The target is arsenate-mycothiol transferase ArsC1, from Fungi incertae sedis.

Target sequence: MEAKLCRPRVLFACIHNAGRSQIAAELYRAKGGFGISAGTNPSTHVHPNVERCMRELGFDLSKATPTKLTSELVTENKIDFIITMGCNEQCPYVPGVKIVAWNISDPKGMDDANTRAVINEIGIELSNFLDNCKNIEL

Starting nanobody, numbered sequentially along the chain: QVQLVESGGGLVQPGGSLRLSCAASRSIDSSDVVGWYRQAPGKERESVASHFLGDFTKYADSVKGRFTISRDNAKNTVYLQMNSLKPEDTAVYYCTTRRSWGSPESWGQGTQVTVSS

In silico complex, binder last:
Amino acid sequence: MEAKLCRPRVLFACIHNAGRSQIAAELYRAKGGFGISAGTNPSTHVHPNVERCMRELGFDLSKATPTKLTSELVTENKIDFIITMGCNEQCPYVPGVKIVAWNISDPKGMDDANTRAVINEIGIELSNFLDNCKNIEL
Amino acid sequence: QVQLVESGGGLVQPGGSLRLSCAASRSIDSSDVVGWYRQAPGKERESVASHFLGDFTKYADSVKGRFTISRDNAKNTVYLQMNSLKPEDTAVYYCTTRRSWGSPESWGQGTQVTVSS
């Protein structure tokens, strides 16, 4: 019997697309999911502290390019969920797309200890999301 | 501080399999980050596989689909199952762990894997 697979197409969003949303997308892809990320006011590159700490887990974010969050990006990628981290009021409304907000601190400028704590919090939120997703009608 | 001892290396023909083991001197739980690195002669040490944040795994592209990291909490042991081995996989393989993420990384002494006909 094939197990039920909850693999929604997710766009992870934060303000700069240089920390929280980049982290979340990488972790979701490591779980085999389709995840992209964007920012409401994107930076030019991933924050150095985020790049450094994610490398400790085996992820190379050196070539990641922050991307602007737009309704076109959402529709073109057939996104099922937008997960926001500190940018919910700027998130575009797209019919049929569910919006979930995670309360995650902005890691910009944090030392490595606090950056690792943010990454851990995102991992926990992602795991909870996937557990609950199995019980949600899509 | 944890002591790590790797074992299971050896000489194997291309296409063969090996299972590396890494015995830890203390319990390893879900907060630990564990991993395998390898270093071939004349090359830089590279990450092969990592296991973190409960059940997340990350593999190097060169080994994805062929290698599997796992752990046995009852035995305080981390494993690397290596299938479909190629000559390019020849290296000294090192087990690593951090007691909690952000702690200093502990390393074993390594075990040699040689893939040759």

All structures and binding outcomes here are predictions from modelling, not measurements.

Trial 1 changes the binder's D to S at position 55 in CDR2 and S to L at position 100 in CDR3. Under this variant, interaction with the target is predicted to be strongly disfavoured. In the parent sequence, D55 forms a salt bridge with target K31, while S100 has no stable contact. The variant cannot be placed reliably on the target. Losing the charge pair is a plausible cause, but the two mutations are not separated.

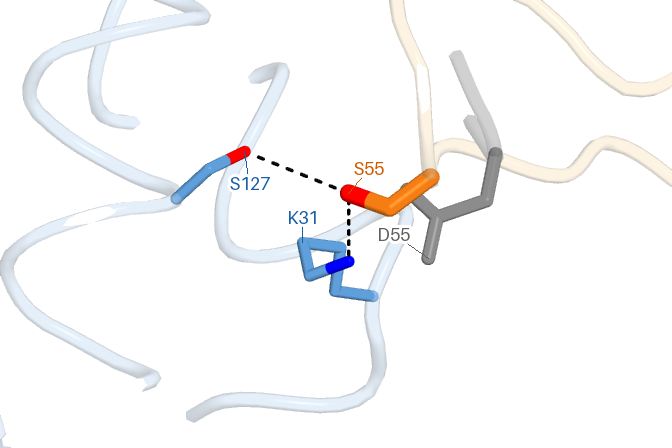
D to S at position 55 near target K31 and S127, with the old side chain gray, the new one orange and target residues blue. The close-ups each come from a single predicted structure, whose polar contacts are dashed; the text follows the consensus of the predictions, so the two can differ.

Trial 2 changes F to Y at position 56 in CDR2. The short version: likely no change in binding. Both rings lie against target L27, K31, G123 and L126, and tyrosine adds hydrogen bonds to S127 and the G123 backbone. These may only repay the cost of taking the hydroxyl out of water. The parent sequence keeps F56.

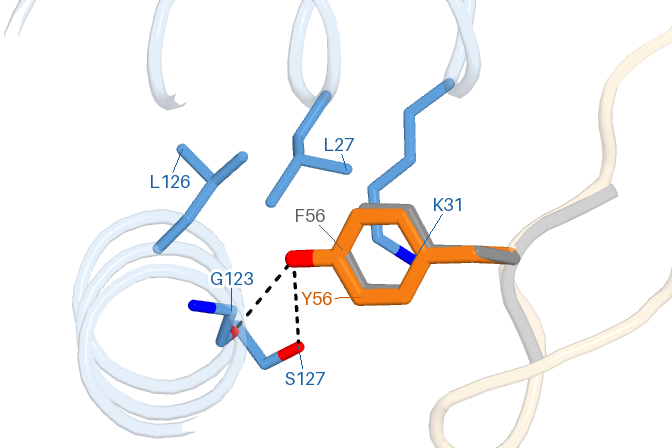
F to Y at position 56, with target L27, K31, G123, L126 and S127.

Trial 3 combines V to Y at position 33 in CDR1 with S to L at position 100. If these mutations are made, binding is likely to be poorer. Binder V33 rests on target L57 in the parent sequence, but the variant has no dependable pose, so contacts cannot explain the loss. Neither mutation is kept.

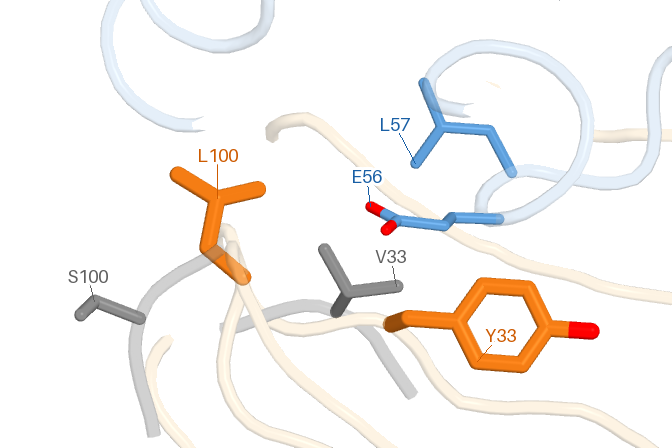
V to Y at position 33 and S to L at position 100, with target E56 and L57.

Trial 4 pairs V to Y at position 33 with W to R at position 101 in CDR3. The resulting complex is likely tighter than with the parent sequence. Binder Y33 keeps the contact with target L57 and reaches the E56 backbone with a hydrogen bond, as does the binder's framework residue Y37. Binder W101 had hydrogen bonded to target E56 and lain against L57, R116 and I119, whereas R101 touches only A117. Binder R98 also comes close to the like-charged target R116.

Removing the bulky tryptophan may let the two tyrosines reach E56, though neither mutation can be credited alone. Both enter the parent sequence.

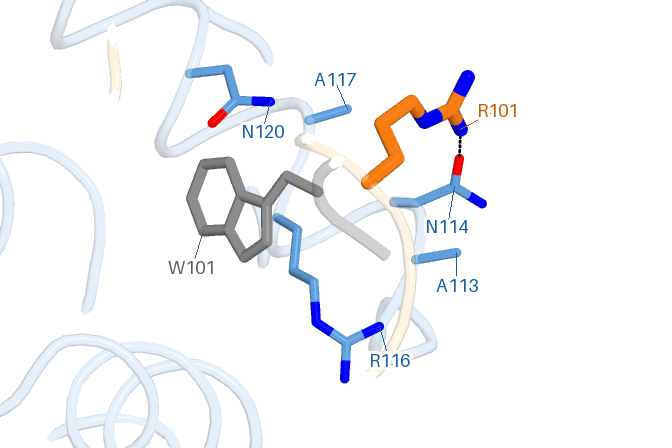
W to R at position 101, with the old binder laid onto the new pose near target R116, A117 and N120.

Trial 5 makes S to R at position 50 in CDR2 and S to E at position 103 in CDR3. This variant's predicted grip on the target is looser than before. Binder S50 hydrogen bonds to the target's L57 backbone; R50 bonds to the E56 backbone instead and lies along L57 and G58. Binder S103 grazes target R116, and E103 finds no stable partner.

Binder Y33 and Y37 both lose their bonds to E56, and target L27 trades contact with binder F52 for L53. The long arginine may be displacing the tyrosines. The parent sequence stays.

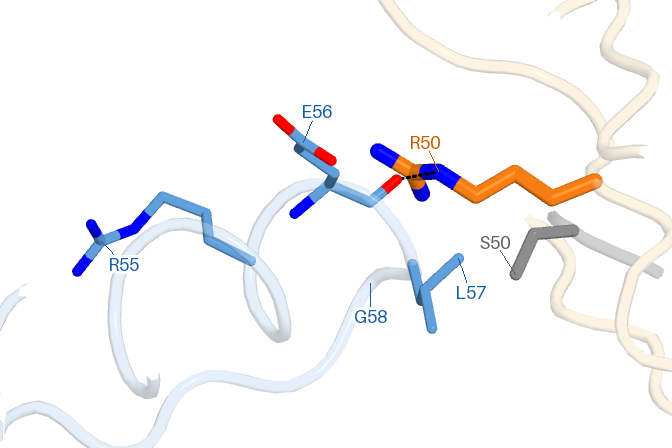
S to R at position 50, with target R55, E56, L57 and G58.

Trial 6 tests F to I at position 52 in CDR2 with R back to W at position 101. The predicted verdict is a large loss, and both are dropped. No reliable pose emerges. In the parent sequence, binder F52 covers a hydrophobic patch of target L27, L57 and F59, which isoleucine may fill poorly. The restored tryptophan could also crowd binder Y33.

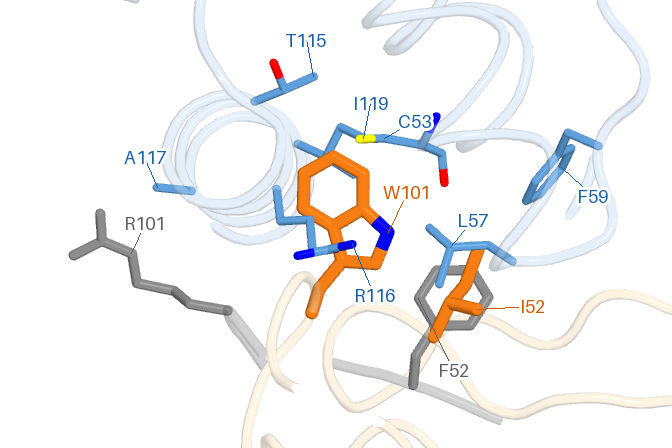
R to W at position 101 and F to I at position 52, laid onto the earlier pose near target L57, F59, R116 and I119.

Trial 7 changes L to T at position 53 in CDR2. Under this mutation, interaction is predicted to be heavily disfavoured. Binder L53 sits against target N120, and with threonine the model finds no convincing arrangement. A shorter, more polar side chain probably covers this helix surface less well, so L53 stays.

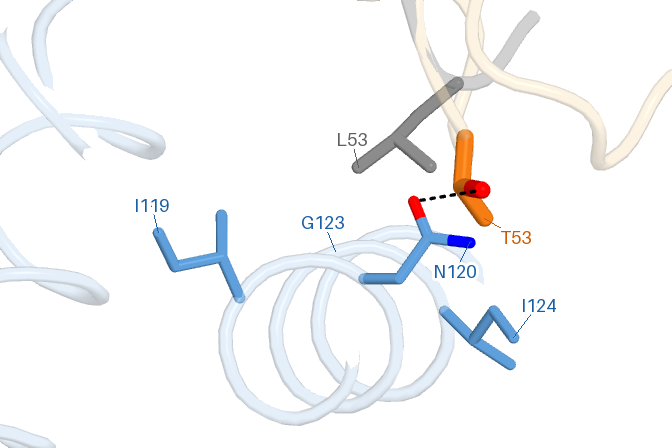
L to T at position 53, with target I119, N120, G123 and I124.

Trial 8 introduces S to Y at both positions 50 and 103. In short: likely much worse binding. Binder Y50 retains the bond to the target's L57 backbone and adds packing there, while Y103 has no lasting contact. However, the pose shifts. Binder D32 and the Y33 backbone gain hydrogen bonds to target N120, binder F52 exchanges target F59 for I119, and Y33 and Y37 again let go of target E56.

Both large replacements at position 50 thus accompany loss of the same two bonds, which suggests limited room, although position 103 changes each time too. Both serines stay.

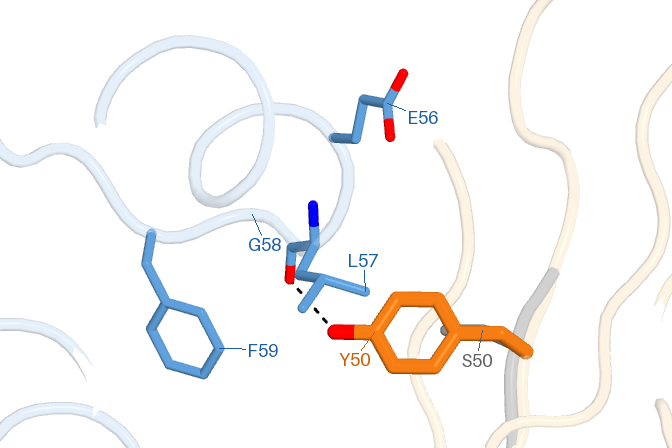
S to Y at position 50, with the old binder laid onto the new pose near target E56, L57, G58 and F59.

Trial 9 changes F to Y at position 52. With this mutation, binding is likely to be far poorer. The phenylalanine's fit against target L27, L57 and F59 gives way to an uncertain pose. The only addition is a hydroxyl, which probably lacks space or a polar partner in this patch. F52 is retained.

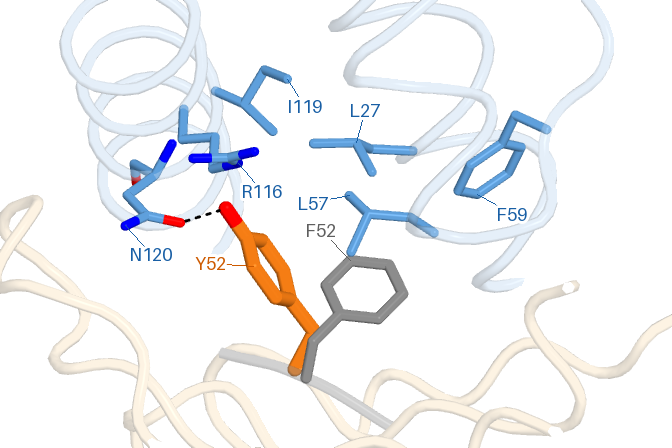
F to Y at position 52, with target L27, L57, F59 and I119.

Trial 10 changes E to Y at position 105 in CDR3. The complex bearing this mutation is likely tighter than with the parent sequence. Binder E105 has no stable contact, whereas Y105 both leans on target E56 and hydrogen bonds to it. Binder R98 also settles against target R116. Replacing a negative charge near an acidic residue with a hydrogen bond donor plausibly explains the gain. Y105 joins the parent sequence.

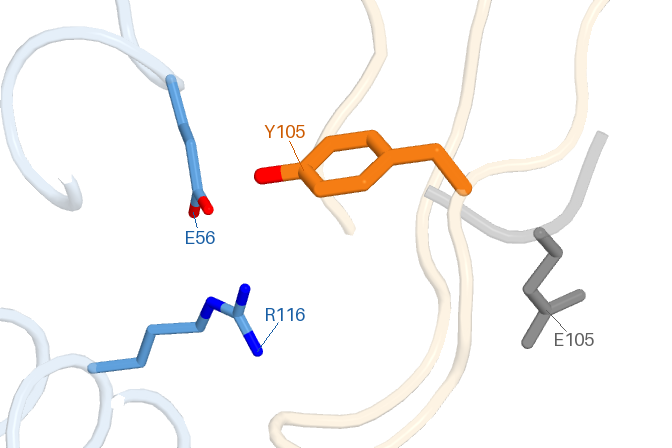
E to Y at position 105, with target E56 and R116.

Trial 11 changes Y to D at position 105. The variant's modelled grip is looser than before. Aspartate loses both tyrosine interactions with target E56, and a new hydrogen bond from the binder's G102 backbone to target R116 does not make up for them. Like glutamate, it probably suits this acidic neighbour poorly. Y105 stays.

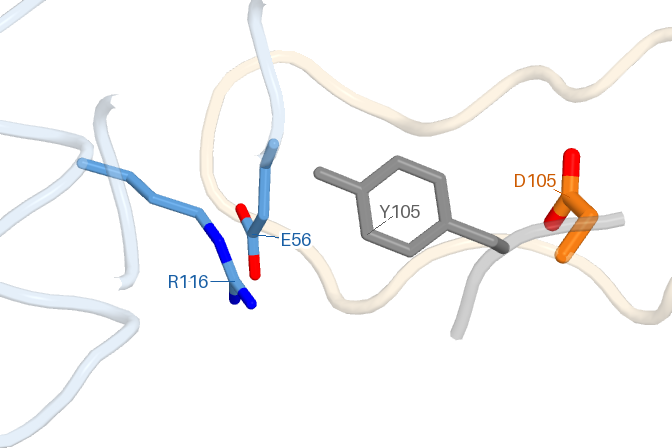
Y to D at position 105, with target E56 and R116.

Trial 12 combines S to L at position 100 with P to G at position 104 in CDR3. The computed verdict is a gain, and both enter the parent sequence. Unlike the serine, binder L100 rests on target N120 and bonds to it through its backbone. Neither residue at position 104 holds a contact, though glycine may free the loop to place the leucine. L100 also appears in the losses of trials 1 and 3, so its value may depend on the surrounding sequence.

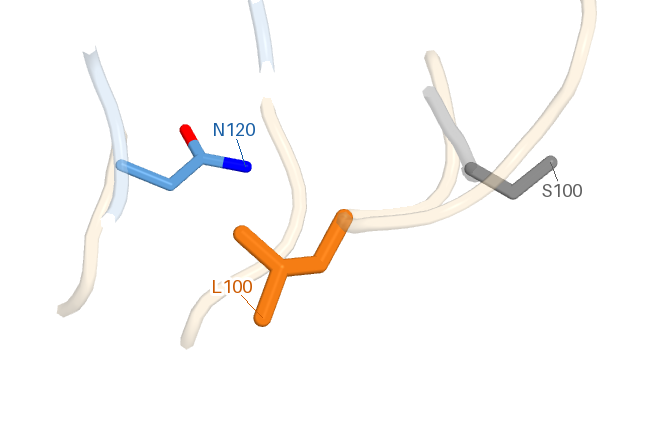
S to L at position 100, with target N120.

Trial 13 makes F to A at position 56 and Y to E at position 105. Under this pair, interaction is expected to be strongly disfavoured. No trustworthy pose remains. The mutations remove one ring from target L27, K31, G123 and L126 and another from target E56, and either could contribute. Neither is kept.

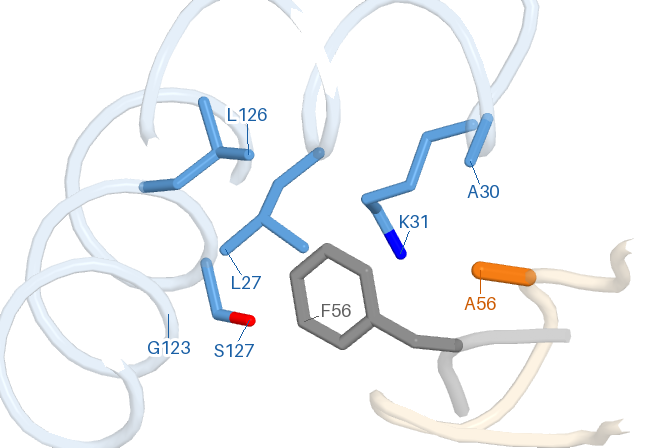
F to A at position 56, with target L27, K31, G123 and L126.

Trial 14 changes F to L at position 56. The short version: likely worse binding. Leucine keeps target L27 and K31 and picks up A30, but no longer reaches G123 or L126. Since tyrosine is tolerated here, an aromatic ring seems needed to span the two target helices. F56 stays.

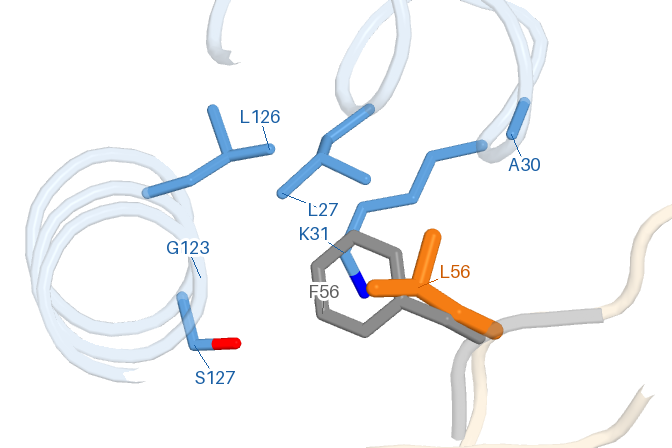
F to L at position 56, with target L27, A30, K31, G123 and L126.

Trial 15 changes T to G at position 57 in CDR2. If this is made, binding is likely to be much poorer. Both residues only brush target A30, so contacts do not explain the result. Glycine may loosen the stretch carrying binder F56 and K58. T57 is kept.

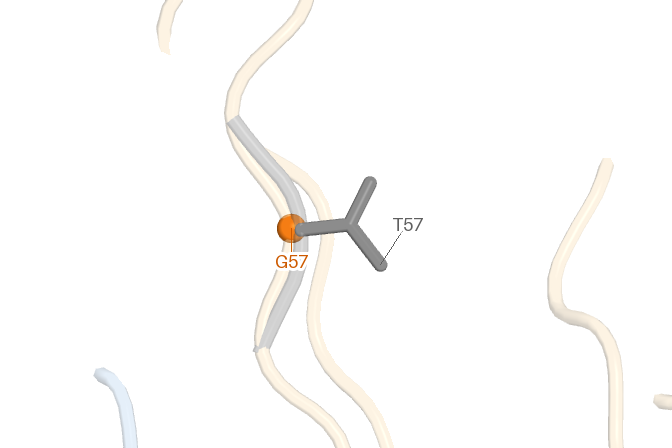
T to G at position 57, with no target residue close enough to be drawn.

Trial 16 pairs F to V at position 52 with L to I at position 100. This complex is likely far looser than with the parent sequence, which is retained. The variant has no reliable pose. Valine is probably too small to cover target L27, L57 and F59, and isoleucine's branching may disturb the contact with target N120, but their effects cannot be separated.

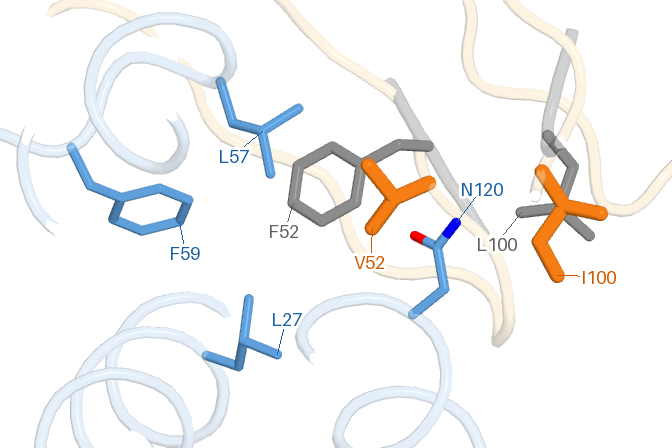
F to V at position 52 and L to I at position 100, with target L27, L57, F59 and N120.

The best design comes from trial 12 and is predicted to bind far better than the start, with a confidently modelled interface. It carries V to Y at position 33, S to L at 100, W to R at 101, P to G at 104 and E to Y at 105.

Final sequence: QVQLVESGGGLVQPGGSLRLSCAASRSIDSSDYVGWYRQAPGKERESVASHFLGDFTKYADSVKGRFTISRDNAKNTVYLQMNSLKPEDTAVYYCTTRRLRGSGYSWGQGTQVTVSS

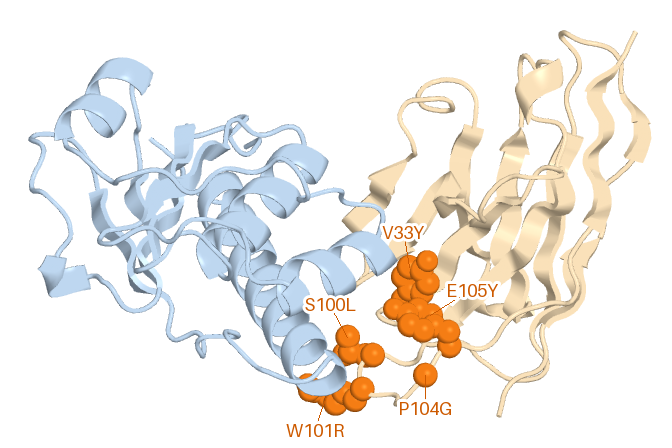
The final complex, with the target pale blue, the binder pale orange and side chains that differ from the start as orange spheres.

For this target, the predictions favor a hydrophobic CDR2 core: binder F52 on target L27, L57 and F59, phenylalanine or tyrosine at binder position 56 reaching from target L27 and K31 to G123 and L126, and binder L53 on target N120 and G123. Around that core, binder D55 pairs with target K31, binder K58 lies along target G58 and F59, and the small binder S50 bonds to the target's L57 backbone.

They also favor surrounding target E56 with tyrosines, with binder Y33 and Y37 bonding to its backbone and Y105 adding a hydrogen bond and packing. Binder L100 engages target N120. R101 and G104 come from successful pairs, but neither is tested alone.

The predictions argue against tyrosine at binder position 52, threonine at 53, leucine at 56, glycine at 57 and acidic residues at 105. Smaller side chains at 52, bulky ones at 50 and loss of the charge at 55 also look unfavourable, though that evidence comes only from paired mutations.